# Antibody Fv variants against a MaoC-like domain-containing protein

The target was a MaoC-like domain-containing protein: MNAKELSFDEIKVGDNASFYRVFMEDEVMKFAELSGDMNPLHTDISYAEGTQFKQRLVHGMLLGSLCSRFVGMCIPGKRCLYLSQNLSFKNPVFIGDEIEVVGTVIFKSEATKILTINIVMKKGKDVVVLGEAKVQVI

The starting Fv, numbered sequentially along each chain, was: VH: QVQLVQSGAEVKKPGASVKVSCKAFGYISTSSPIHWVRQAPGQGLEWVGWIDLEYGKTNYAQKFQGRVTMTRDTSISTAYMELSRLRSDDTAVYYCARLQRSEHYKAIWGQGTMVTVSS VL: DIQMTQSPSSVSASVGDRVTIACRASESISNYLNWYQQRPGKAPQLLIYAADDLESGVPSRFSGSGSGTDFTLTINSLQPEDFATYYCQQFYSAPRTFGGGTKLEIK

The two are predicted to dock like this:
Amino acid sequence: MNAKELSFDEIKVGDNASFYRVFMEDEVMKFAELSGDMNPLHTDISYAEGTQFKQRLVHGMLLGSLCSRFVGMCIPGKRCLYLSQNLSFKNPVFIGDEIEVVGTVIFKSEATKILTINIVMKKGKDVVVLGEAKVQVI
Amino acid sequence: QVQLVQSGAEVKKPGASVKVSCKAFGYISTSSPIHWVRQAPGQGLEWVGWIDLEYGKTNYAQKFQGRVTMTRDTSISTAYMELSRLRSDDTAVYYCARLQRSEHYKAIWGQGTMVTVSS
Amino acid sequence: DIQMTQSPSSVSASVGDRVTIACRASESISNYLNWYQQRPGKAPQLLIYAADDLESGVPSRFSGSGSGTDFTLTINSLQPEDFATYYCQQFYSAPRTFGGGTKLEIK
């Protein structure tokens, strides 16, 4: 899939995009290896079964990486310098969960060409991740 | 509007394989998985599995592990389900579907493909 | 795997009646439950998303409730087009599982 290429002037407050993502075991294990976060909550079925969650969780920061996909591929896409990201993890996400990611432009600064983008990730109706990105359109 | 159109009915002998296609029309660039669900005559719905068209990731119900393969061809917006070593109790209507919905994506079902396995 | 148990398996009712269909999960699934309607000879259609969220174009006589393990679908003032089979389906975890269905018949 090719990155969108939006100029600052094409982007309006209220503009949005969305996509789905499902992380499977192999992807969680690759992220665990890449990041060094080998916590058994993500990697060990027997351990996770003994927790309140009863099954393995997807890393919060692996879900957070979908914010990078949103800004780098959707809005603004190609012409993006990623400046900051806030994340709040609201509910657990299991391996195999279908997660919808929706990003909405909530503010744009004409002087700096910086966008503020609200990002919400949902499982069904439940918010699992809230995020706010600041990106400059270059 | 997104529409899922499936291949035509199939008659197979026990031990053969069947490959059912599911072509998406309309908005097809979504990452939402295509689910496969079957229904034997007079029976309820049974989940077979799903495939993610974007990444090609699959998840199969354990009952079908080793007999089902789901693939896709993104160039023609088509998902496939192949079931091997067919038995008479595989006789069913096979549906492809998007089971999730959101403000951006509607849940939709294909029209179904009857697969008859008879000796 | 999460077992979904629907009751009753069938119900006979008249136009104008109120019908309630139950779905029970073998473990807590929070609100991750869909309801589908299947008319004879047709593919299923989503009726209610995530326990209680009515799909666009579905009449307001349909409603869903519940969370955790116990869920209900209620149809107020049945219409002729409502005579169909209804399925619940959990999407809390893989594998996705369906209830056994409830056939709603005219009597």
């Amino acid at each position: 899939m090719n990155a969108k290429e939006l100029s600052f002037d094409e982007i309006k407050v209220g503009d949005n995009a969305s996509f789905y993502r499902v992380f499977m075991e192999d992807e969680v294990m690759k992220f665990a290896e890449l990041s060094g976060d080998m916590n058994p909550l993500h990697t060990d079925i027997s351990y996770a079964e003994g927790t309140q969650f009863k099954q393995r969780l997807v890393h919060g920061m692996l879900l957070g990486s979908l914010c990078s996909r949103f800004v780098g591929m959707c809005i603004p896409g190609k012409r993006c310098l990623y400046l900051s990201q806030n994340l709040s993890f609201k509910n657990p996400v299991f391996i195999g969960d279908e997660i919808e990611v929706v990003g909405t432009v909530i503010f744009k600064s004409e002087a700096t060409k910086i966008l503020t983008i609200n990002i919400v990730m949902k499982k069904g109706k439940d918010v699992v991740v809230l995020g706010e990105a600041k990106v400059q359109v270059i | 509007q997104v529409q899922l159109v499936q291949s035509g009915a199939e008659v197979k002998k026990p031990g053969a394989s069947v490959k059912v296609s599911c072509k998406a029309f309309g908005y097809i660039s979504t990452s939402s998985p295509i689910h496969w669900v079957r229904q034997a005559p007079g029976q309820g719905l049974e989940w077979v599995g799903w495939i993610d068209l974007e990444y090609g990731k699959t998840n199969y119900a354990q009952k079908f592990q080793g007999r089902v393969t789901m693939t896709r061809d993104t160039s023609i917006s088509t998902a496939y389900m192949e079931l091997s070593r067919l038995r008479s109790d595989d006789t069913a209507v096979y549906y492809c579907a998007r089971l999730q919905r959101s403000e951006h994506y509607k849940a939709i079902w294909g029209q179904g493909t009857m697969v008859t396995v008879s000796s | 795997d999460i077992q979904m148990t629907q009751s009753p398996s069938s119900v006979s009712a008249s136009v104008g009646d109120r019908v309630t269909i139950a779905c029970r999960a073998s473990e807590s699934i929070s609100n991750y439950l869909n309801w589908y309607q299947q008319r004879p000879g047709k593919a299923p259609q989503l009726l209610i998303y995530a326990a209680d969220d009515l799909e666009s174009g579905v009449p307001s006589r349909f409603s869903g409730s519940g969370s955790g393990t116990d869920f209900t679908l209620t149809i107020n003032s049945l219409q002729p087009e409502d005579f169909a089979t209804y399925y619940c389906q959990q999407f809390y975890s893989a594998p996705r599982t369906f209830g056994g269905g409830t056939k709603l018949e005219i009597k």

All structures and binding changes described here came from computational prediction, and none was measured at the bench.

## Heavy CDR3 and the target's strands

The first candidate swapped heavy histidine 104 to threonine. This CDR3 histidine hydrogen-bonded to target Asn16 and lay against target Ser18 and Val102, all strand residues. According to the prediction, the variant bound about as well as the starting design, which remained the baseline.

Heavy Thr104 made no lasting contact with the target. Hydrogen bonds from heavy Tyr105 to target Ser18 and from light Arg96 to the backbone of target Gly96 also disappeared, which suggested that these interactions contributed little.

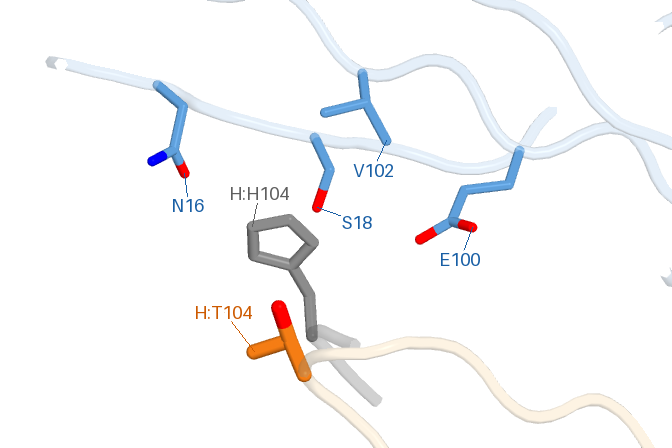
Heavy histidine 104 to threonine, with the old side chain in gray, the new one in orange, and target Asn16, Ser18, Glu100 and Val102 in blue. Here and below, any dashes link polar atoms that lie close in one sampled model; only those that persist from model to model count as bonds in the text.

The next candidate changed the same residue beside target Asn16, Ser18 and Val102, taking heavy histidine 104 to arginine. Relative to the baseline, predicted binding was essentially unchanged, and the swap was not kept.

The arginine hydrogen-bonded to target Asn16 and Ser18 and touched target Ala17. Heavy Pro33 gained contact with target Val22, while heavy Tyr105 lost its bond to the target Ser18 backbone. With both a short side chain and a long charged one tolerated, heavy position 104 appeared permissive.

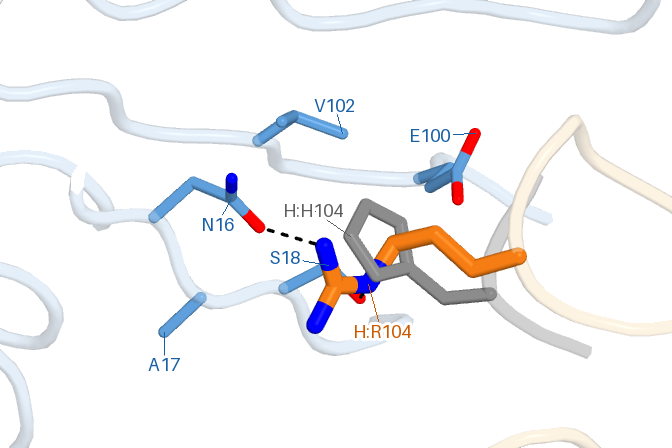
Heavy histidine 104 to arginine, beside target Asn16, Ala17, Ser18 and Val102.

## Around target Tyr20 and Glu98

Heavy glutamine 100 to lysine altered a CDR3 residue that rested against target Tyr20, on a strand, and target Glu98, in a loop. The computed result was a large loss of binding, so the glutamine stayed.

The variant could not be placed on the target with confidence. Although lysine can pair with glutamate, its long charged side chain may have fitted poorly here, particularly as light Arg96 already supplied a positive partner for target Glu98.

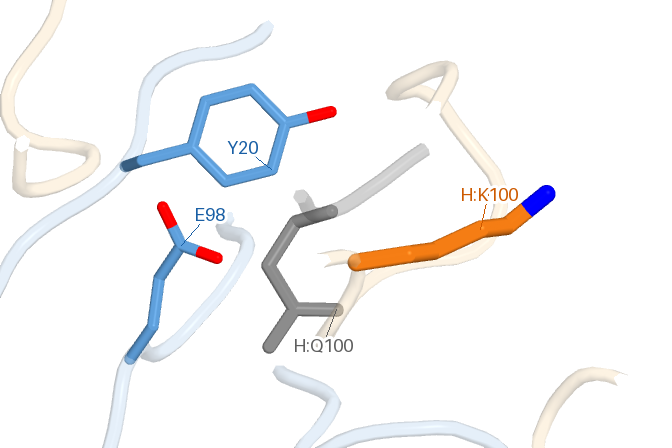
Heavy glutamine 100 to lysine, with target Tyr20 and Glu98.

Light arginine 96 to tyrosine replaced that partner, a CDR3 residue that formed a salt bridge with target Glu98 and a hydrogen bond to the target Gly96 backbone. The swap was expected to weaken binding greatly and was discarded.

No reliable bound arrangement emerged. Tyrosine can donate a hydrogen bond but has no positive charge, so loss of the salt bridge was a likely cause, perhaps compounded by the rigid ring.

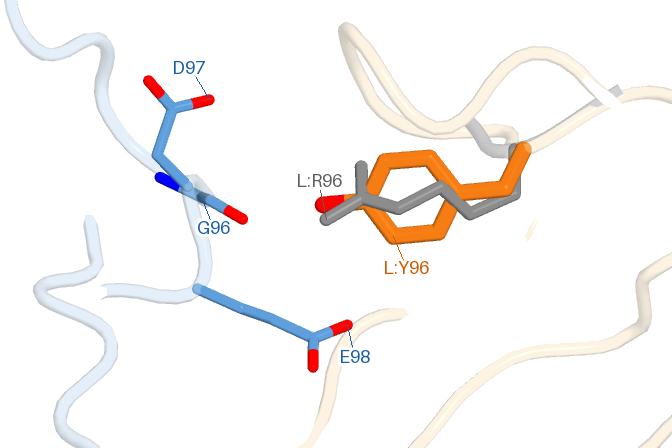
Light arginine 96 to tyrosine, overlaid on the earlier design's pose, with target Gly96, Asp97 and Glu98.

Another candidate swapped heavy glutamine 100 to histidine, again at the contact with target Tyr20 and Glu98. In silico, affinity stayed about the same, and the baseline was retained.

The histidine preserved both contacts and added a hydrogen bond to target Glu98, while heavy Pro33 came against target Val22. A polar, mostly uncharged side chain with roughly glutamine's reach seemed to suit the site, although the extra bond brought no evident benefit.

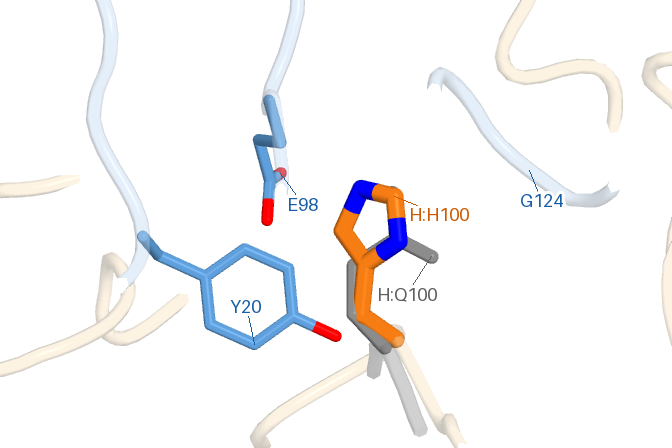
Heavy glutamine 100 to histidine, with target Tyr20, Glu98 and Gly124.

One residue along CDR3, heavy arginine 101 to histidine changed a side chain that only grazed target Tyr20. The prediction had this variant binding better, and it became the baseline.

The histidine was just as marginal a neighbour of target Tyr20. Heavy Pro33 gained contact with target Val22, but that had also happened in candidates that brought no improvement. The contacts therefore did not explain the gain.

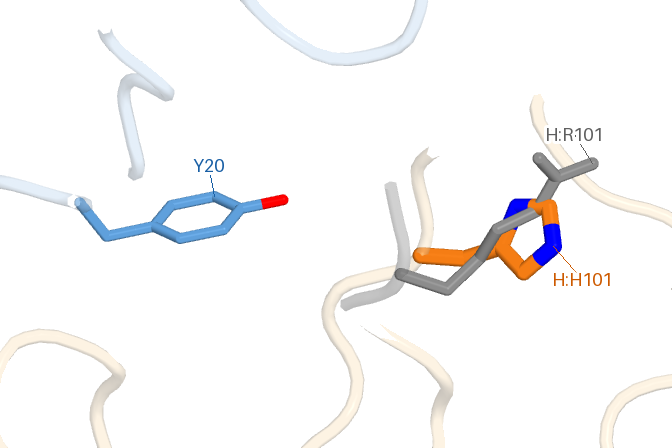
Heavy arginine 101 to histidine, near target Tyr20.

## Contacts across the heavy and light chains

One candidate combined heavy histidine 104 to asparagine, heavy tyrosine 105 to alanine and light arginine 96 to tyrosine. In the baseline, heavy His104 touched target Ser18 and Val102. Heavy Tyr105 lay across target Ser18, Tyr20 and Glu100 and hydrogen-bonded to the Ser18 backbone, while light Arg96 engaged target Gly96 and Glu98. Against the baseline, modelled binding deteriorated sharply, and the combination was dropped.

The complex was too uncertain for new contacts to be assigned. The light-chain swap had been very damaging alone and could have accounted for the result, leaving the effects of the heavy-chain swaps unresolved.

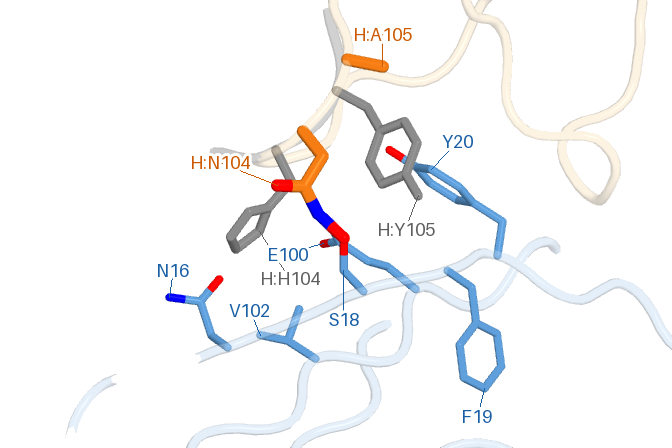
Heavy histidine 104 to asparagine and tyrosine 105 to alanine, with target Asn16, Ser18, Tyr20, Glu100 and Val102.

A different combination joined heavy histidine 35 to phenylalanine, heavy tyrosine 55 to phenylalanine and light aspartate 52 to alanine. Heavy His35, in CDR1, hydrogen-bonded to target Glu98. Heavy Tyr55, in CDR2, leaned on target Arg21 and hydrogen-bonded to target Arg69, and light Asp52, in its own CDR2, formed a salt bridge with target Lys125. The computational call was a large loss of binding, and the baseline stood.

The prediction did not settle on a trustworthy complex. Each swap removed a polar group that had contacted the target, but this candidate could not show which removal mattered.

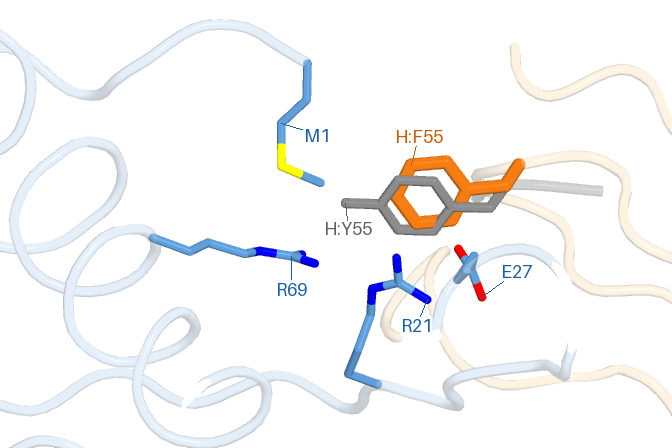
Heavy tyrosine 55 to phenylalanine, one of the combined swaps, with target Met1, Arg21, Glu27 and Arg69.

## Heavy CDR2 and target Arg21

Heavy tyrosine 55 to phenylalanine was then made alone, removing the hydroxyl that bonded to target Arg69 from the ring that lay on target Arg21. This swap was expected to improve binding and joined heavy His101 in the baseline.

The phenylalanine stayed against target Arg21 without the hydrogen bond. Ring packing was probably the useful interaction, and the hydroxyl may not have repaid the cost of shedding its water. The preceding loss thus more likely involved heavy Phe35, light Ala52 or an interplay among the swaps.

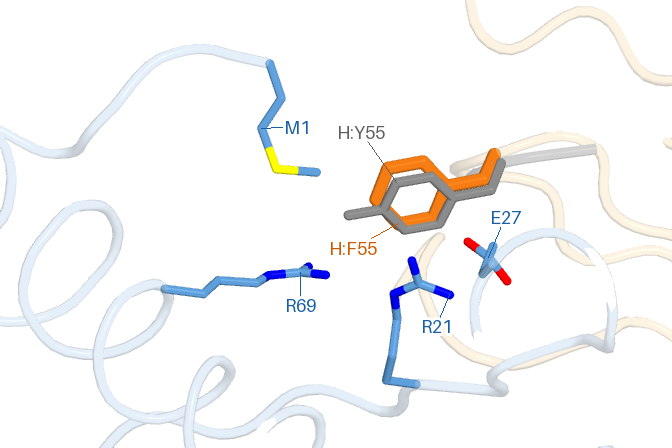
Heavy tyrosine 55 to phenylalanine, with target Met1, Arg21, Glu27 and Arg69.

## The acidic target residues Glu98 and Asp126

Heavy glutamine 100 to arginine replaced a side chain that, in this baseline, touched target Tyr20 and Glu98 and also hydrogen-bonded to the latter. In silico, affinity fell steeply, and the swap was rejected.

The arginine held no consistent target contact. Heavy His104 also came away from target Val102, and heavy Tyr105 lost its bond to the target Ser18 backbone. Together with the lysine and histidine results, this implied that long cationic side chains did not fit here and could unsettle the rest of the loop.

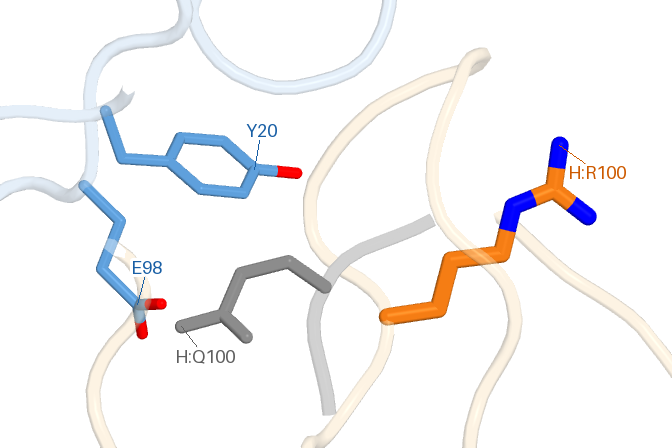
Heavy glutamine 100 to arginine, with target Tyr20 and Glu98.

Light tyrosine 32 to aspartate changed a CDR1 residue that sat against target Lys123 and Asp126 and hydrogen-bonded to that aspartate. The variant was predicted to bind worse than the baseline, so the tyrosine was kept.

The new carboxylate lay close to target Asp126. Hydrogen bonds from light Asn31 to that residue and from light Arg96 to the target Gly96 backbone were lost. Repulsion between like charges, together with the missing ring, was the probable explanation.

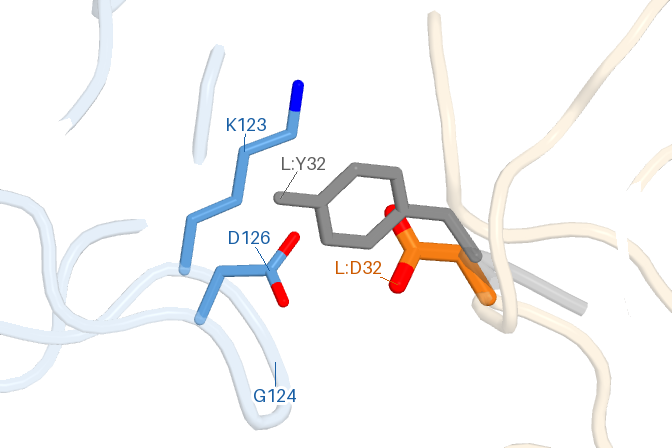
Light tyrosine 32 to aspartate, with target Lys123, Gly124 and Asp126.

## Heavy CDR1 and both CDR3 loops

The next candidate combined heavy proline 33 to leucine, heavy tyrosine 105 to glutamine and light tyrosine 92 to asparagine. Heavy Pro33 touched target Val22 and Glu98. Heavy Tyr105 hydrogen-bonded to target Ser18 and the target Phe19 backbone and covered target Ser18, Tyr20 and Glu100. Light Tyr92 met target Phe94 and bonded through its own backbone to target Lys123. Relative to the baseline, predicted binding improved, and all three swaps were carried forward.

Heavy Leu33 retained the proline's partners, heavy Gln105 touched only target Tyr20, and light Asn92 kept only the backbone bond. Heavy Ser32 left target Tyr20, and hydrogen bonds from heavy His35 to target Glu98 and from light Arg96 to target Gly96 disappeared. Leucine may have filled the space by target Val22 better, but the sparser contacts did not explain the gain, and no single swap could be credited.

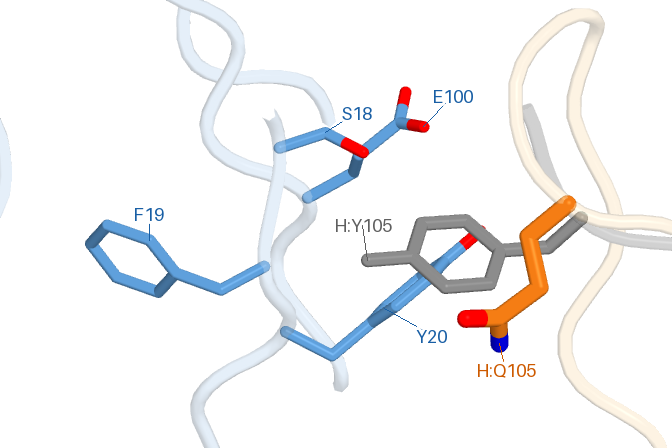
Heavy tyrosine 105 to glutamine, one of the combined swaps, with target Ser18, Phe19, Tyr20 and Glu100.

## Heavy CDR2 and target Arg69

Heavy glutamate 54 to tyrosine replaced a CDR2 residue that formed a salt bridge with Arg69 on a target helix. The computed outcome was a gain in binding, and this candidate became the baseline.

The tyrosine lay against target Arg69 and Met1. Heavy Ser31 exchanged its earlier contacts with target Tyr20 for a hydrogen bond between the two backbones. A broad aromatic surface may have been worth more than the salt bridge, since water competes strongly for charged groups.

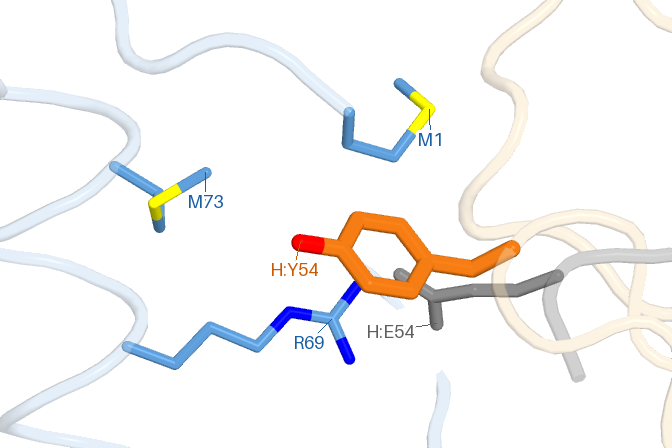
Heavy glutamate 54 to tyrosine, with target Met1, Arg69 and Met73.

## CDR3 contacts with target Gly124 and Ser18

Light phenylalanine 91 to asparagine altered a CDR3 residue whose ring covered Gly124 in a target loop. The swap was expected to weaken binding and was not adopted.

The asparagine found no stable partner on the target. Light Asn92 gained a hydrogen bond to target Lys123, but the backbone of light Ala50 lost its bond to target Lys125. Glycine lets a ring approach the backbone closely, and the smaller polar side chain probably left this loop less well supported.

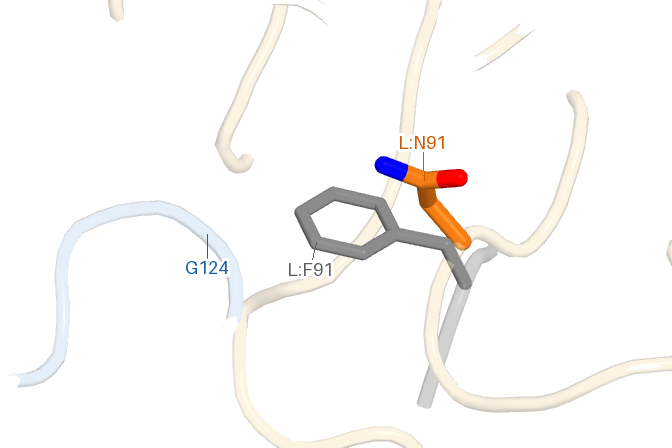
Light phenylalanine 91 to asparagine, beside target Gly124.

Heavy glutamine 105 to tryptophan changed a residue that now hydrogen-bonded to target Ser18 as well as touching target Tyr20. In silico, affinity was about the same, and the glutamine remained.

The tryptophan reproduced both interactions. Its larger surface reached no additional partner, which suggested that aromatic bulk was tolerated but unnecessary here.

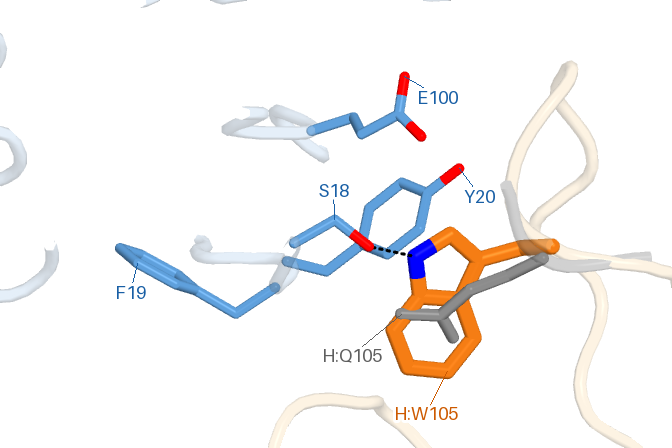
Heavy glutamine 105 to tryptophan, with target Ser18, Phe19, Tyr20 and Glu100.

## The resulting interface

The best design carried heavy Leu33, Tyr54, Phe55, His101 and Gln105 together with light Asn92, and was predicted to bind far better than the starting Fv.

Its sequence was: VH: QVQLVQSGAEVKKPGASVKVSCKAFGYISTSSLIHWVRQAPGQGLEWVGWIDLYFGKTNYAQKFQGRVTMTRDTSISTAYMELSRLRSDDTAVYYCARLQHSEHQKAIWGQGTMVTVSS VL: DIQMTQSPSSVSASVGDRVTIACRASESISNYLNWYQQRPGKAPQLLIYAADDLESGVPSRFSGSGSGTDFTLTINSLQPEDFATYYCQQFNSAPRTFGGGTKLEIK

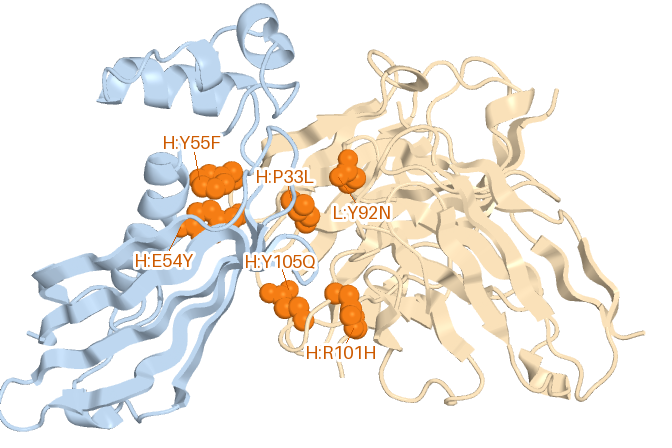
The whole final complex, with the target in pale blue, the binder in pale orange and the side chains that differ from the start as orange spheres.

Around target Glu98 and Tyr20, the predictions favored a salt-bridging arginine at light position 96 and glutamine or histidine at heavy position 100. Along target Lys123 to Asp126, they favored the aromatic side chains of light Tyr32 and Phe91. Light Asp52 and Asp53 paired with target Lys125 in the final model, though neither was tested alone.

Near target Met1, Arg21 and Arg69, the predictions preferred ring packing by heavy Tyr54 and Phe55 to the original polar bonds. They also favored histidine at heavy position 101, for unclear reasons, and supported heavy Leu33, heavy Gln105 and light Asn92 only as a set. Heavy position 104 accepted varied side chains, and heavy position 105 accepted glutamine or tryptophan.

The changes to avoid, by these predictions, were lysine or arginine at heavy position 100, tyrosine in place of light Arg96, an acid facing target Asp126, and a small polar residue in place of the ring over target Gly124.